The site on this DUF1971 domain-containing protein from Sphingomonadales poses a mixed chemical problem: lysines and an aspartate lie among nonpolar and aromatic side chains, spread over loops, strands and a short helix. The binder facing it is a nanobody, numbered sequentially along its chain rather than by an antibody scheme. All structures and shifts in binding described here are computed, and none has been checked by experiment.

Target sequence: MTEPYKSTPEFDQDSLPDALRKAHSTKEGVWGLLVVGKGAVRLVFHEPRREVSVRPGQPAVIPPQAVHHVETDGPMLMHVEFHTHDPSSAAG

Starting binder: EVKLVESGGGLVQPGGSLRLSCAASGSLSDIFSVGWYRQTPGKQRDLVADIGTSGSTDYGDSVKGRFTISRDNTKNTVYLQMNSLKPEDTAVYYCYGIDYEYAQYWGQGTQVTVSS

Computed backbone of the complex, before any changes:
């Protein structure tokens, strides 16, 4: 796993910014990695529509420019790590 | 780094209007959502309005139809036109932005007081 160039602070169900609950995307060339420390988060991609349940130990990749939003259902802890290439790649 | 500076707050009578401005010191091109929150003492900050890069807007329920958010990218400025003001609109209004790396930026706040 490569190291991210930036990581957000930890968010819970109350501190998660409202803007992340609405349609948004990363920039061209920027990959996100959604990491859940507690609970679960639903990552919803818009085109094509698909949903990913993100749980501890199973981080989810957000490809560049993919329109998505985050949904919560109860207590959770999460953060996002940012990379300049696919963080799930074995080569890193 | 983006710095956000509010102006335009003040005292106004019920039924009056104010226009708030939020000037950004950096480019708003890295900010995917910018807008306004307000806070009364002892309460959490509530969304008033925001505007995205596509021009998409969102409003808090209590201000819909009375407030209008707009942005001028050439001036790096976001405006909040507040009409038909009510005493319950009294609050500190904060400009807020969030960039594509989820860094959050808050202005210093500007007081809006609606009282006769």

In the starting model, the binder's CDR3 lies against target Y5, K6, P17 and a patch formed by T8, L20, H24, V80 and F82. CDR1 meets the target's helix and K27, CDR2 faces target K22, and framework Y37 hydrogen-bonds to target D18. Every change below is made in the binder.

## Round 1: positions 52 and 103

G52→M + A103→E improves predicted affinity. In CDR2, G52 has no steady contact, whereas methionine grazes target A19, K22, A23 and H24. In CDR3, A103 only brushes target K6, while glutamate packs against it and forms a salt bridge. Binder D58 also gains packing on target K22. Either added surface or charge pairing could explain the gain, and both changes enter the running best.

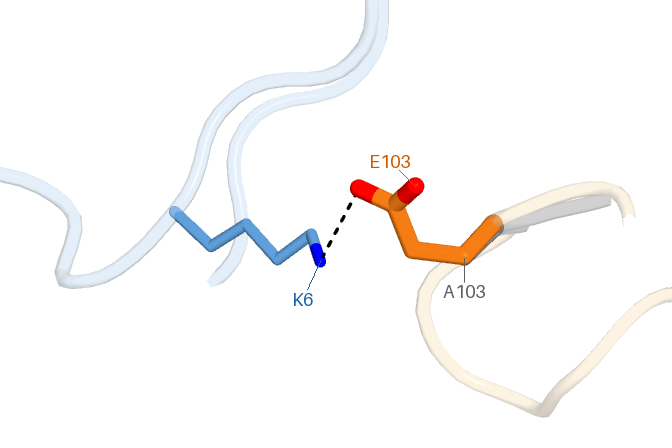
A103→E beside target K6, with the old side chain gray, the new one orange and target residues blue. Only one of the repeated predictions is pictured each time, with dashes for its possible hydrogen bonds; only those that persist from model to model count as bonds in the text.

## Round 2: position 56

As for S56→T, the binder is expected to bind about as well as the running best. Neither residue at this CDR2 position holds a steady target contact, and serine stays.

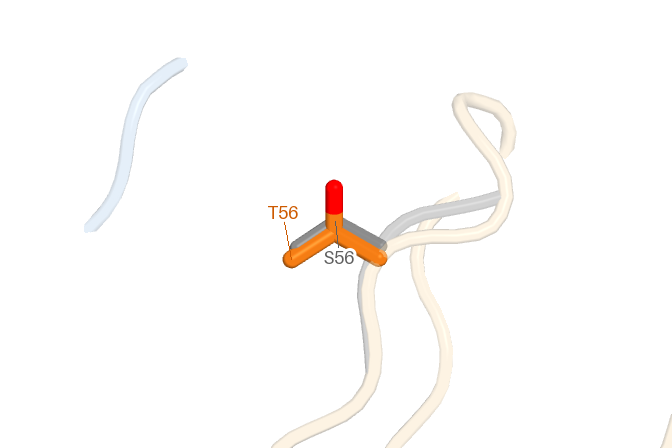
S56→T, with no target residue near enough to draw.

## Round 3: positions 96 and 101

The Y96→P + E101→A variant is computed to bind far more weakly than the running best. Both positions are in CDR3. Alanine still packs on target K6 but loses the salt bridge, along with the hydrogen bond and packing to target Y5. Proline gives up a faint contact with target P17 and may also distort the backbone. The two effects cannot be separated, and neither change is kept.

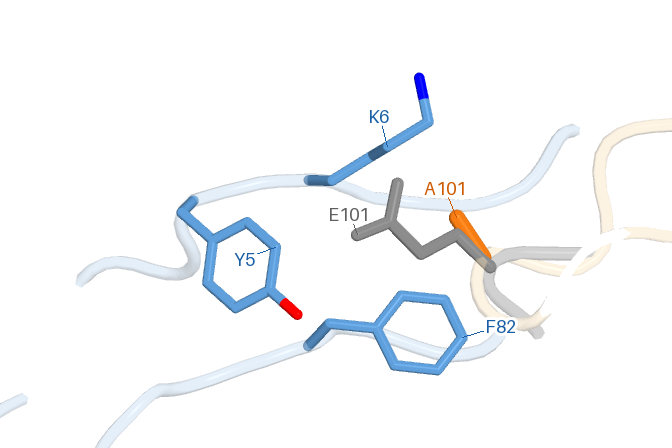
E101→A with target Y5, K6 and F82.

## Round 4: positions 32 and 33

In the F32→I + S33→A variant, predicted recognition of the target is improved. In CDR1, isoleucine retains phenylalanine's packing on target A19 and H24 but not L20, while position 33 grazes A19 as before. Binder M52 now packs on target A19 and K22, so the smaller residues may let CDR2 settle closer. The pair joins the running best.

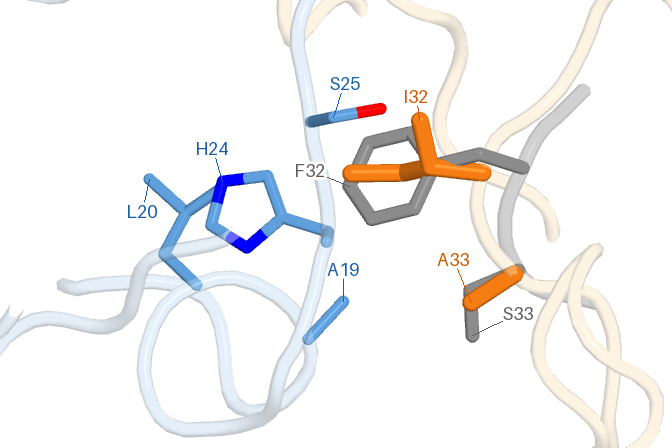
F32→I + S33→A with target A19, L20, H24 and S25.

## Round 5: positions 32 and 98

For I32→N + I98→A, modelled binding worsens sharply. Asparagine trades packing on target A19 and H24 for hydrogen bonds to target S25, including its backbone. In CDR3, alanine leaves target P17 and merely brushes A19. Binder M52 shifts from target A19 and K22 to H24, and binder Y37 loses its hydrogen bond. The new contacts seem a poor exchange for nonpolar packing, and both isoleucines stay.

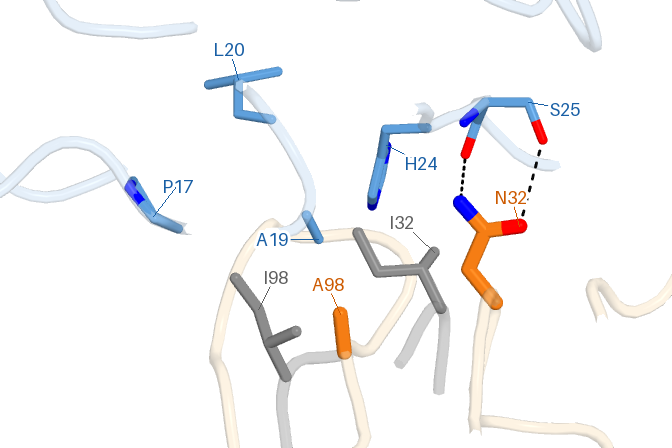
I32→N + I98→A with target P17, A19, L20, H24 and S25.

## Round 6: positions 50 and 98

With D50→S + I98→T, computed association deteriorates greatly. In CDR2, serine replaces a salt bridge to target K22 with a hydrogen bond, and threonine packs on target A19 instead of P17. Lost charge, lost packing on proline or both may be responsible. The running best stands.

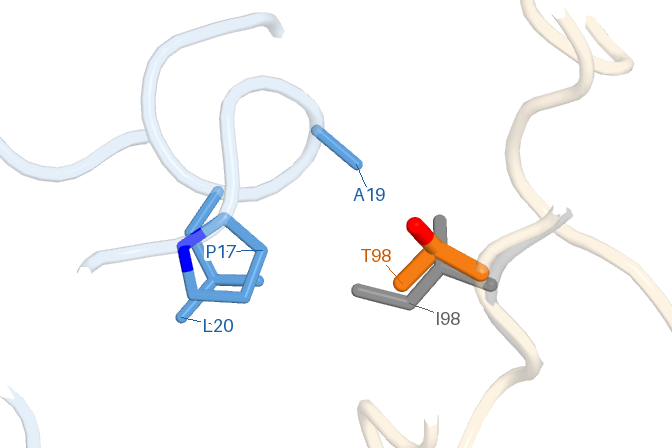
I98→T with target P17, A19 and L20.

## Round 7: position 58

D58→R lowers predicted affinity substantially. Aspartate at this CDR2 position pairs with target K22. Arginine packs and forms a salt bridge with target D18 instead, but brings positive charge close to K22. The lost pairing and added repulsion probably outweigh the new bridge, and D58 is retained.

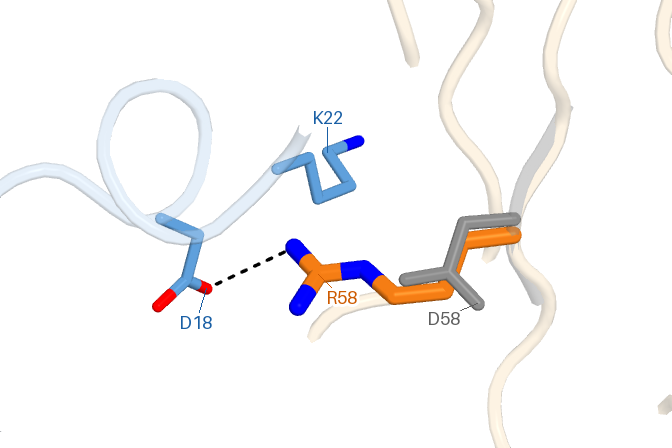
D58→R with target D18 and K22.

## Round 8: position 53

As for T53→S, expected binding ends up roughly where it was. This CDR2 position has no steady target contact with or without the methyl group, and threonine remains.

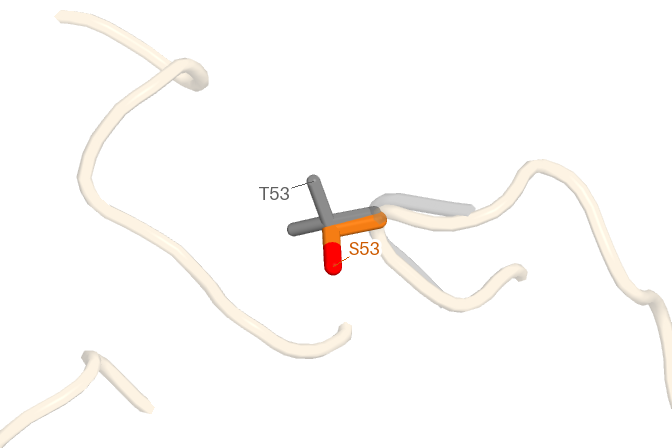
T53→S, with no target residue within drawing range.

## Round 9: positions 32 and 101

The I32→Q + E101→V binder is predicted to bind much more weakly than the running best. Glutamine hydrogen-bonds to the backbone of target S25 in place of packing on A19 and H24. Valine still packs on target K6 and F82 but loses the salt bridge and the Y5 contacts. Binder M52 also loses its packing, although binder Y37 and I98 gain some. The pattern echoes rounds 3 and 5 without isolating either position, and the pair is dropped.

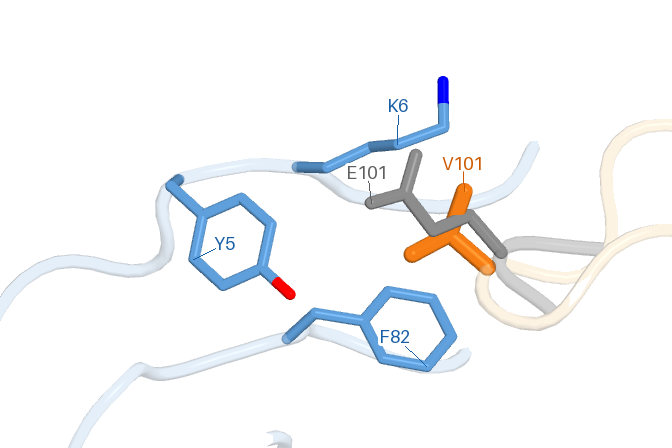
E101→V with target Y5, K6 and F82.

## Round 10: position 52

In the M52→L variant, modelled recognition is poorer than in the running best. Leucine keeps the packing on target K22 but not on A19. Methionine's longer, unbranched chain may span the two more easily, and it stays.

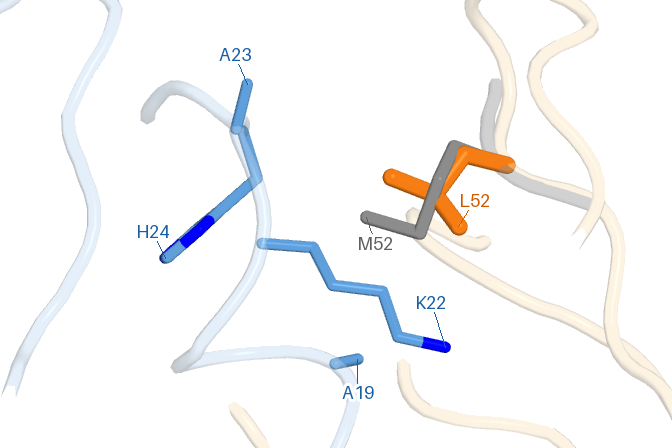
M52→L with target A19, K22, A23 and H24.

## Round 11: positions 52 and 98

For M52→V + I98→E, predicted binding falls steeply. The complex cannot be modelled with confidence, so the new contacts are unknown. Shortening the residue that packs on target A19 and K22 could hurt, as could placing a charge beside target P17. Neither change is adopted.

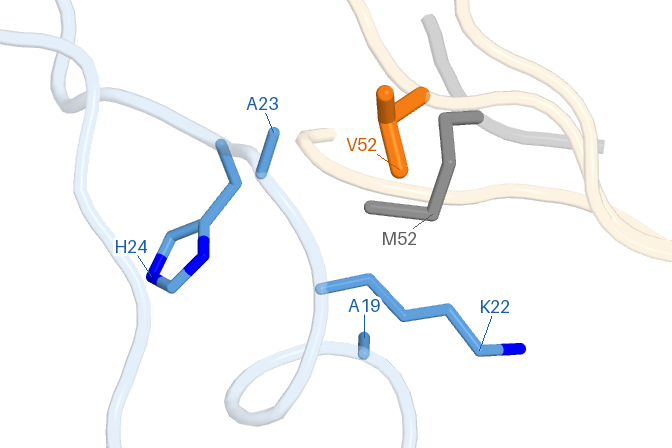
M52→V with target A19, K22, A23 and H24.

## Round 12: position 56

With S56→T, now tried on the updated running best, computed association again seems to hold. The position still lacks a steady target contact, and serine is kept.

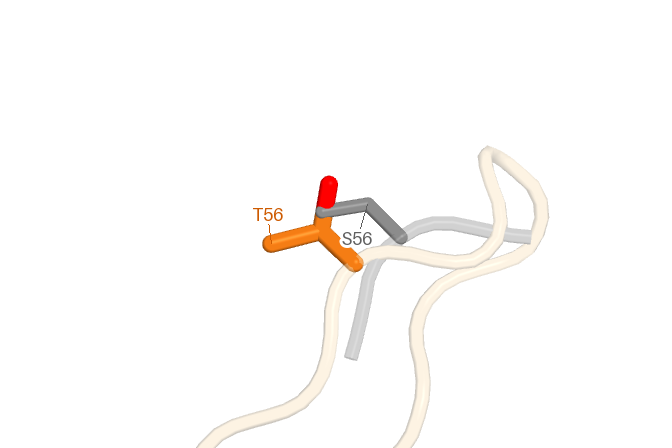
S56→T, with no target residue close enough to show.

## Round 13: positions 30 and 52

D30→N + M52→L reduces predicted affinity. In CDR1, the salt bridge to target K27 becomes a hydrogen bond, and both L52 and binder I32 lose packing on target A19. Because M52→L is unfavorable alone, the cost of neutralizing position 30 is unclear. Both changes are set aside.

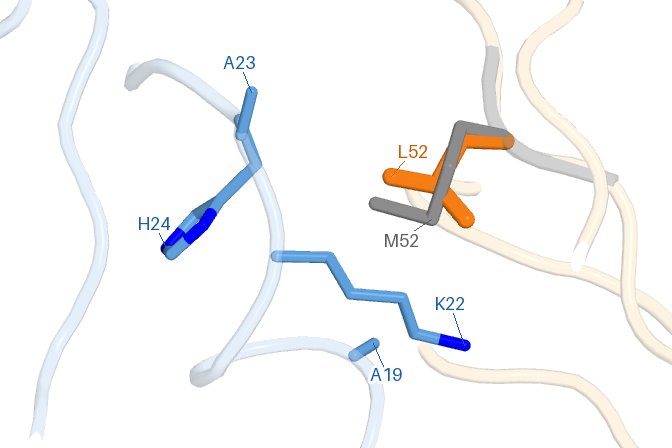
M52→L with target A19, K22, A23 and H24.

## Round 14: positions 33 and 102

As for A33→D + Y102→M, the binder is expected to bind far worse. In CDR3, tyrosine packs on target T8, L20, H24, V80 and F82 and hydrogen-bonds to H24, whereas methionine reaches only T8 and L20. Aspartate packs on target A19 and pairs with K22, but binder D58 loses its own bridge to that lysine, and binder Y37 its hydrogen bond. An underfilled patch and crowded acids are both plausible causes. The running best is unchanged.

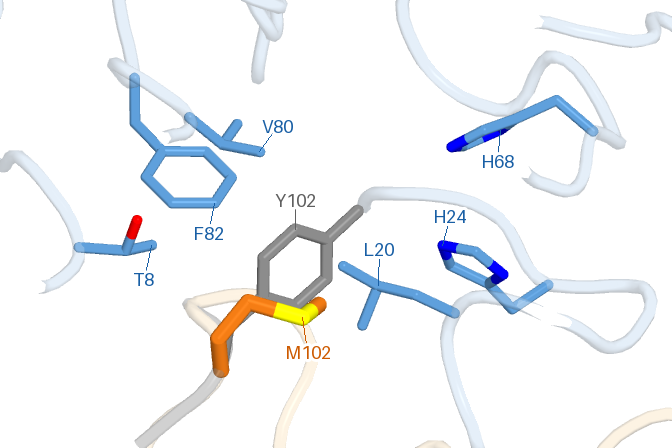
Y102→M with target T8, L20, H24, H68, V80 and F82.

## Round 15: position 50

The D50→V binder is computed to bind more weakly than the running best. Valine only skims target K22, the salt bridge from binder D58 disappears as well, and binder I32 slips off target A19. The two aspartates may therefore hold the lysine cooperatively, and D50 stays.

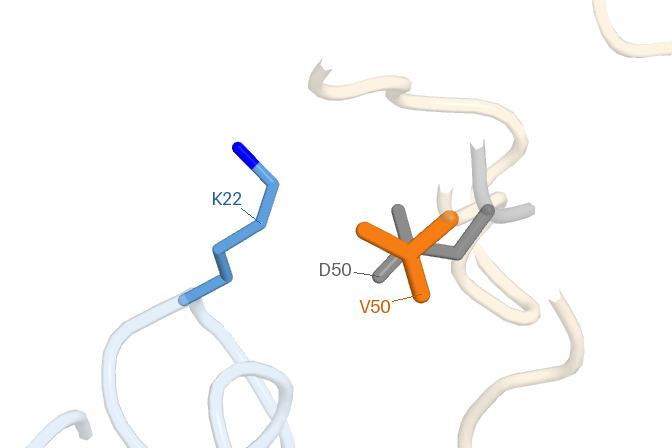
D50→V with target K22.

## Round 16: position 31

In the I31→L variant, predicted recognition is improved over the running best. Neither side chain at this CDR1 position touches the target steadily, and binder I32 loses its packing on target A19, so the contacts do not explain the gain. The change is carried forward.

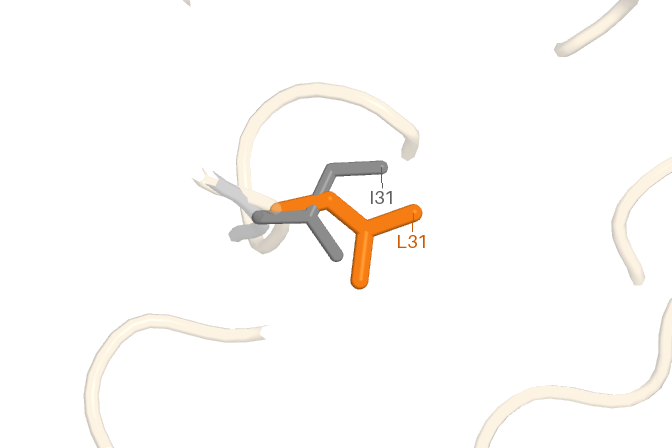
I31→L, with no target residue near enough to draw.

## The resulting design

The best design overall carries I31→L + F32→I + S33→A + G52→M + A103→E. It has a confidently modelled interface and is predicted to bind far better than the starting nanobody.

Final binder: EVKLVESGGGLVQPGGSLRLSCAASGSLSDLIAVGWYRQTPGKQRDLVADIMTSGSTDYGDSVKGRFTISRDNTKNTVYLQMNSLKPEDTAVYYCYGIDYEYEQYWGQGTQVTVSS

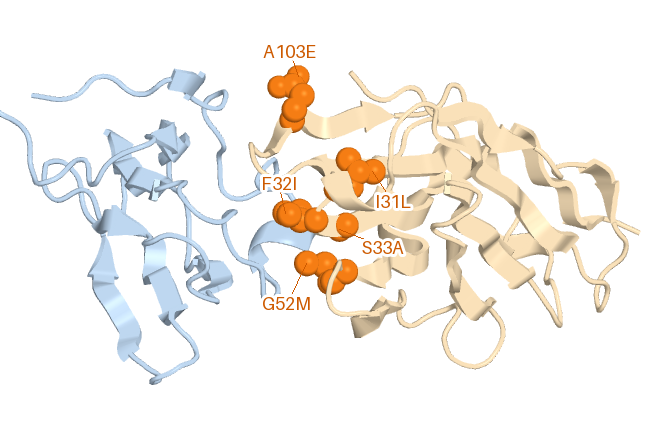
The final complex, with the target pale blue, the binder pale orange and side chains that differ from the start as orange spheres.

## What this target favors

The predictions favor acidic binder residues facing the target's lysines: D50 and D58 at K22, E101 and E103 at K6 and, less certainly, D30 at K27. Between these they favor nonpolar packing, with binder M52 across target A19 and K22, I32 on H24 and I98 on P17. Binder Y102 supplies a large, hydrogen-bonding ring for the patch around target L20, H24 and F82. Support is most direct at binder positions 50, 52 and 58, each changed alone, while that for 32, 98 and 101–103 comes from paired changes. Leucine is preferred to isoleucine at 31 for unclear reasons, and 53 and 56 accept serine or threonine.

The predictions argue against positive charge near target K22, removing the acid at binder position 50 and replacing M52 with a branched residue. More tentatively, they disfavor losing the acid at 101 or the ring at 102, adding an acid at 33, and putting polar residues at 32 or 98, even where new hydrogen bonds form.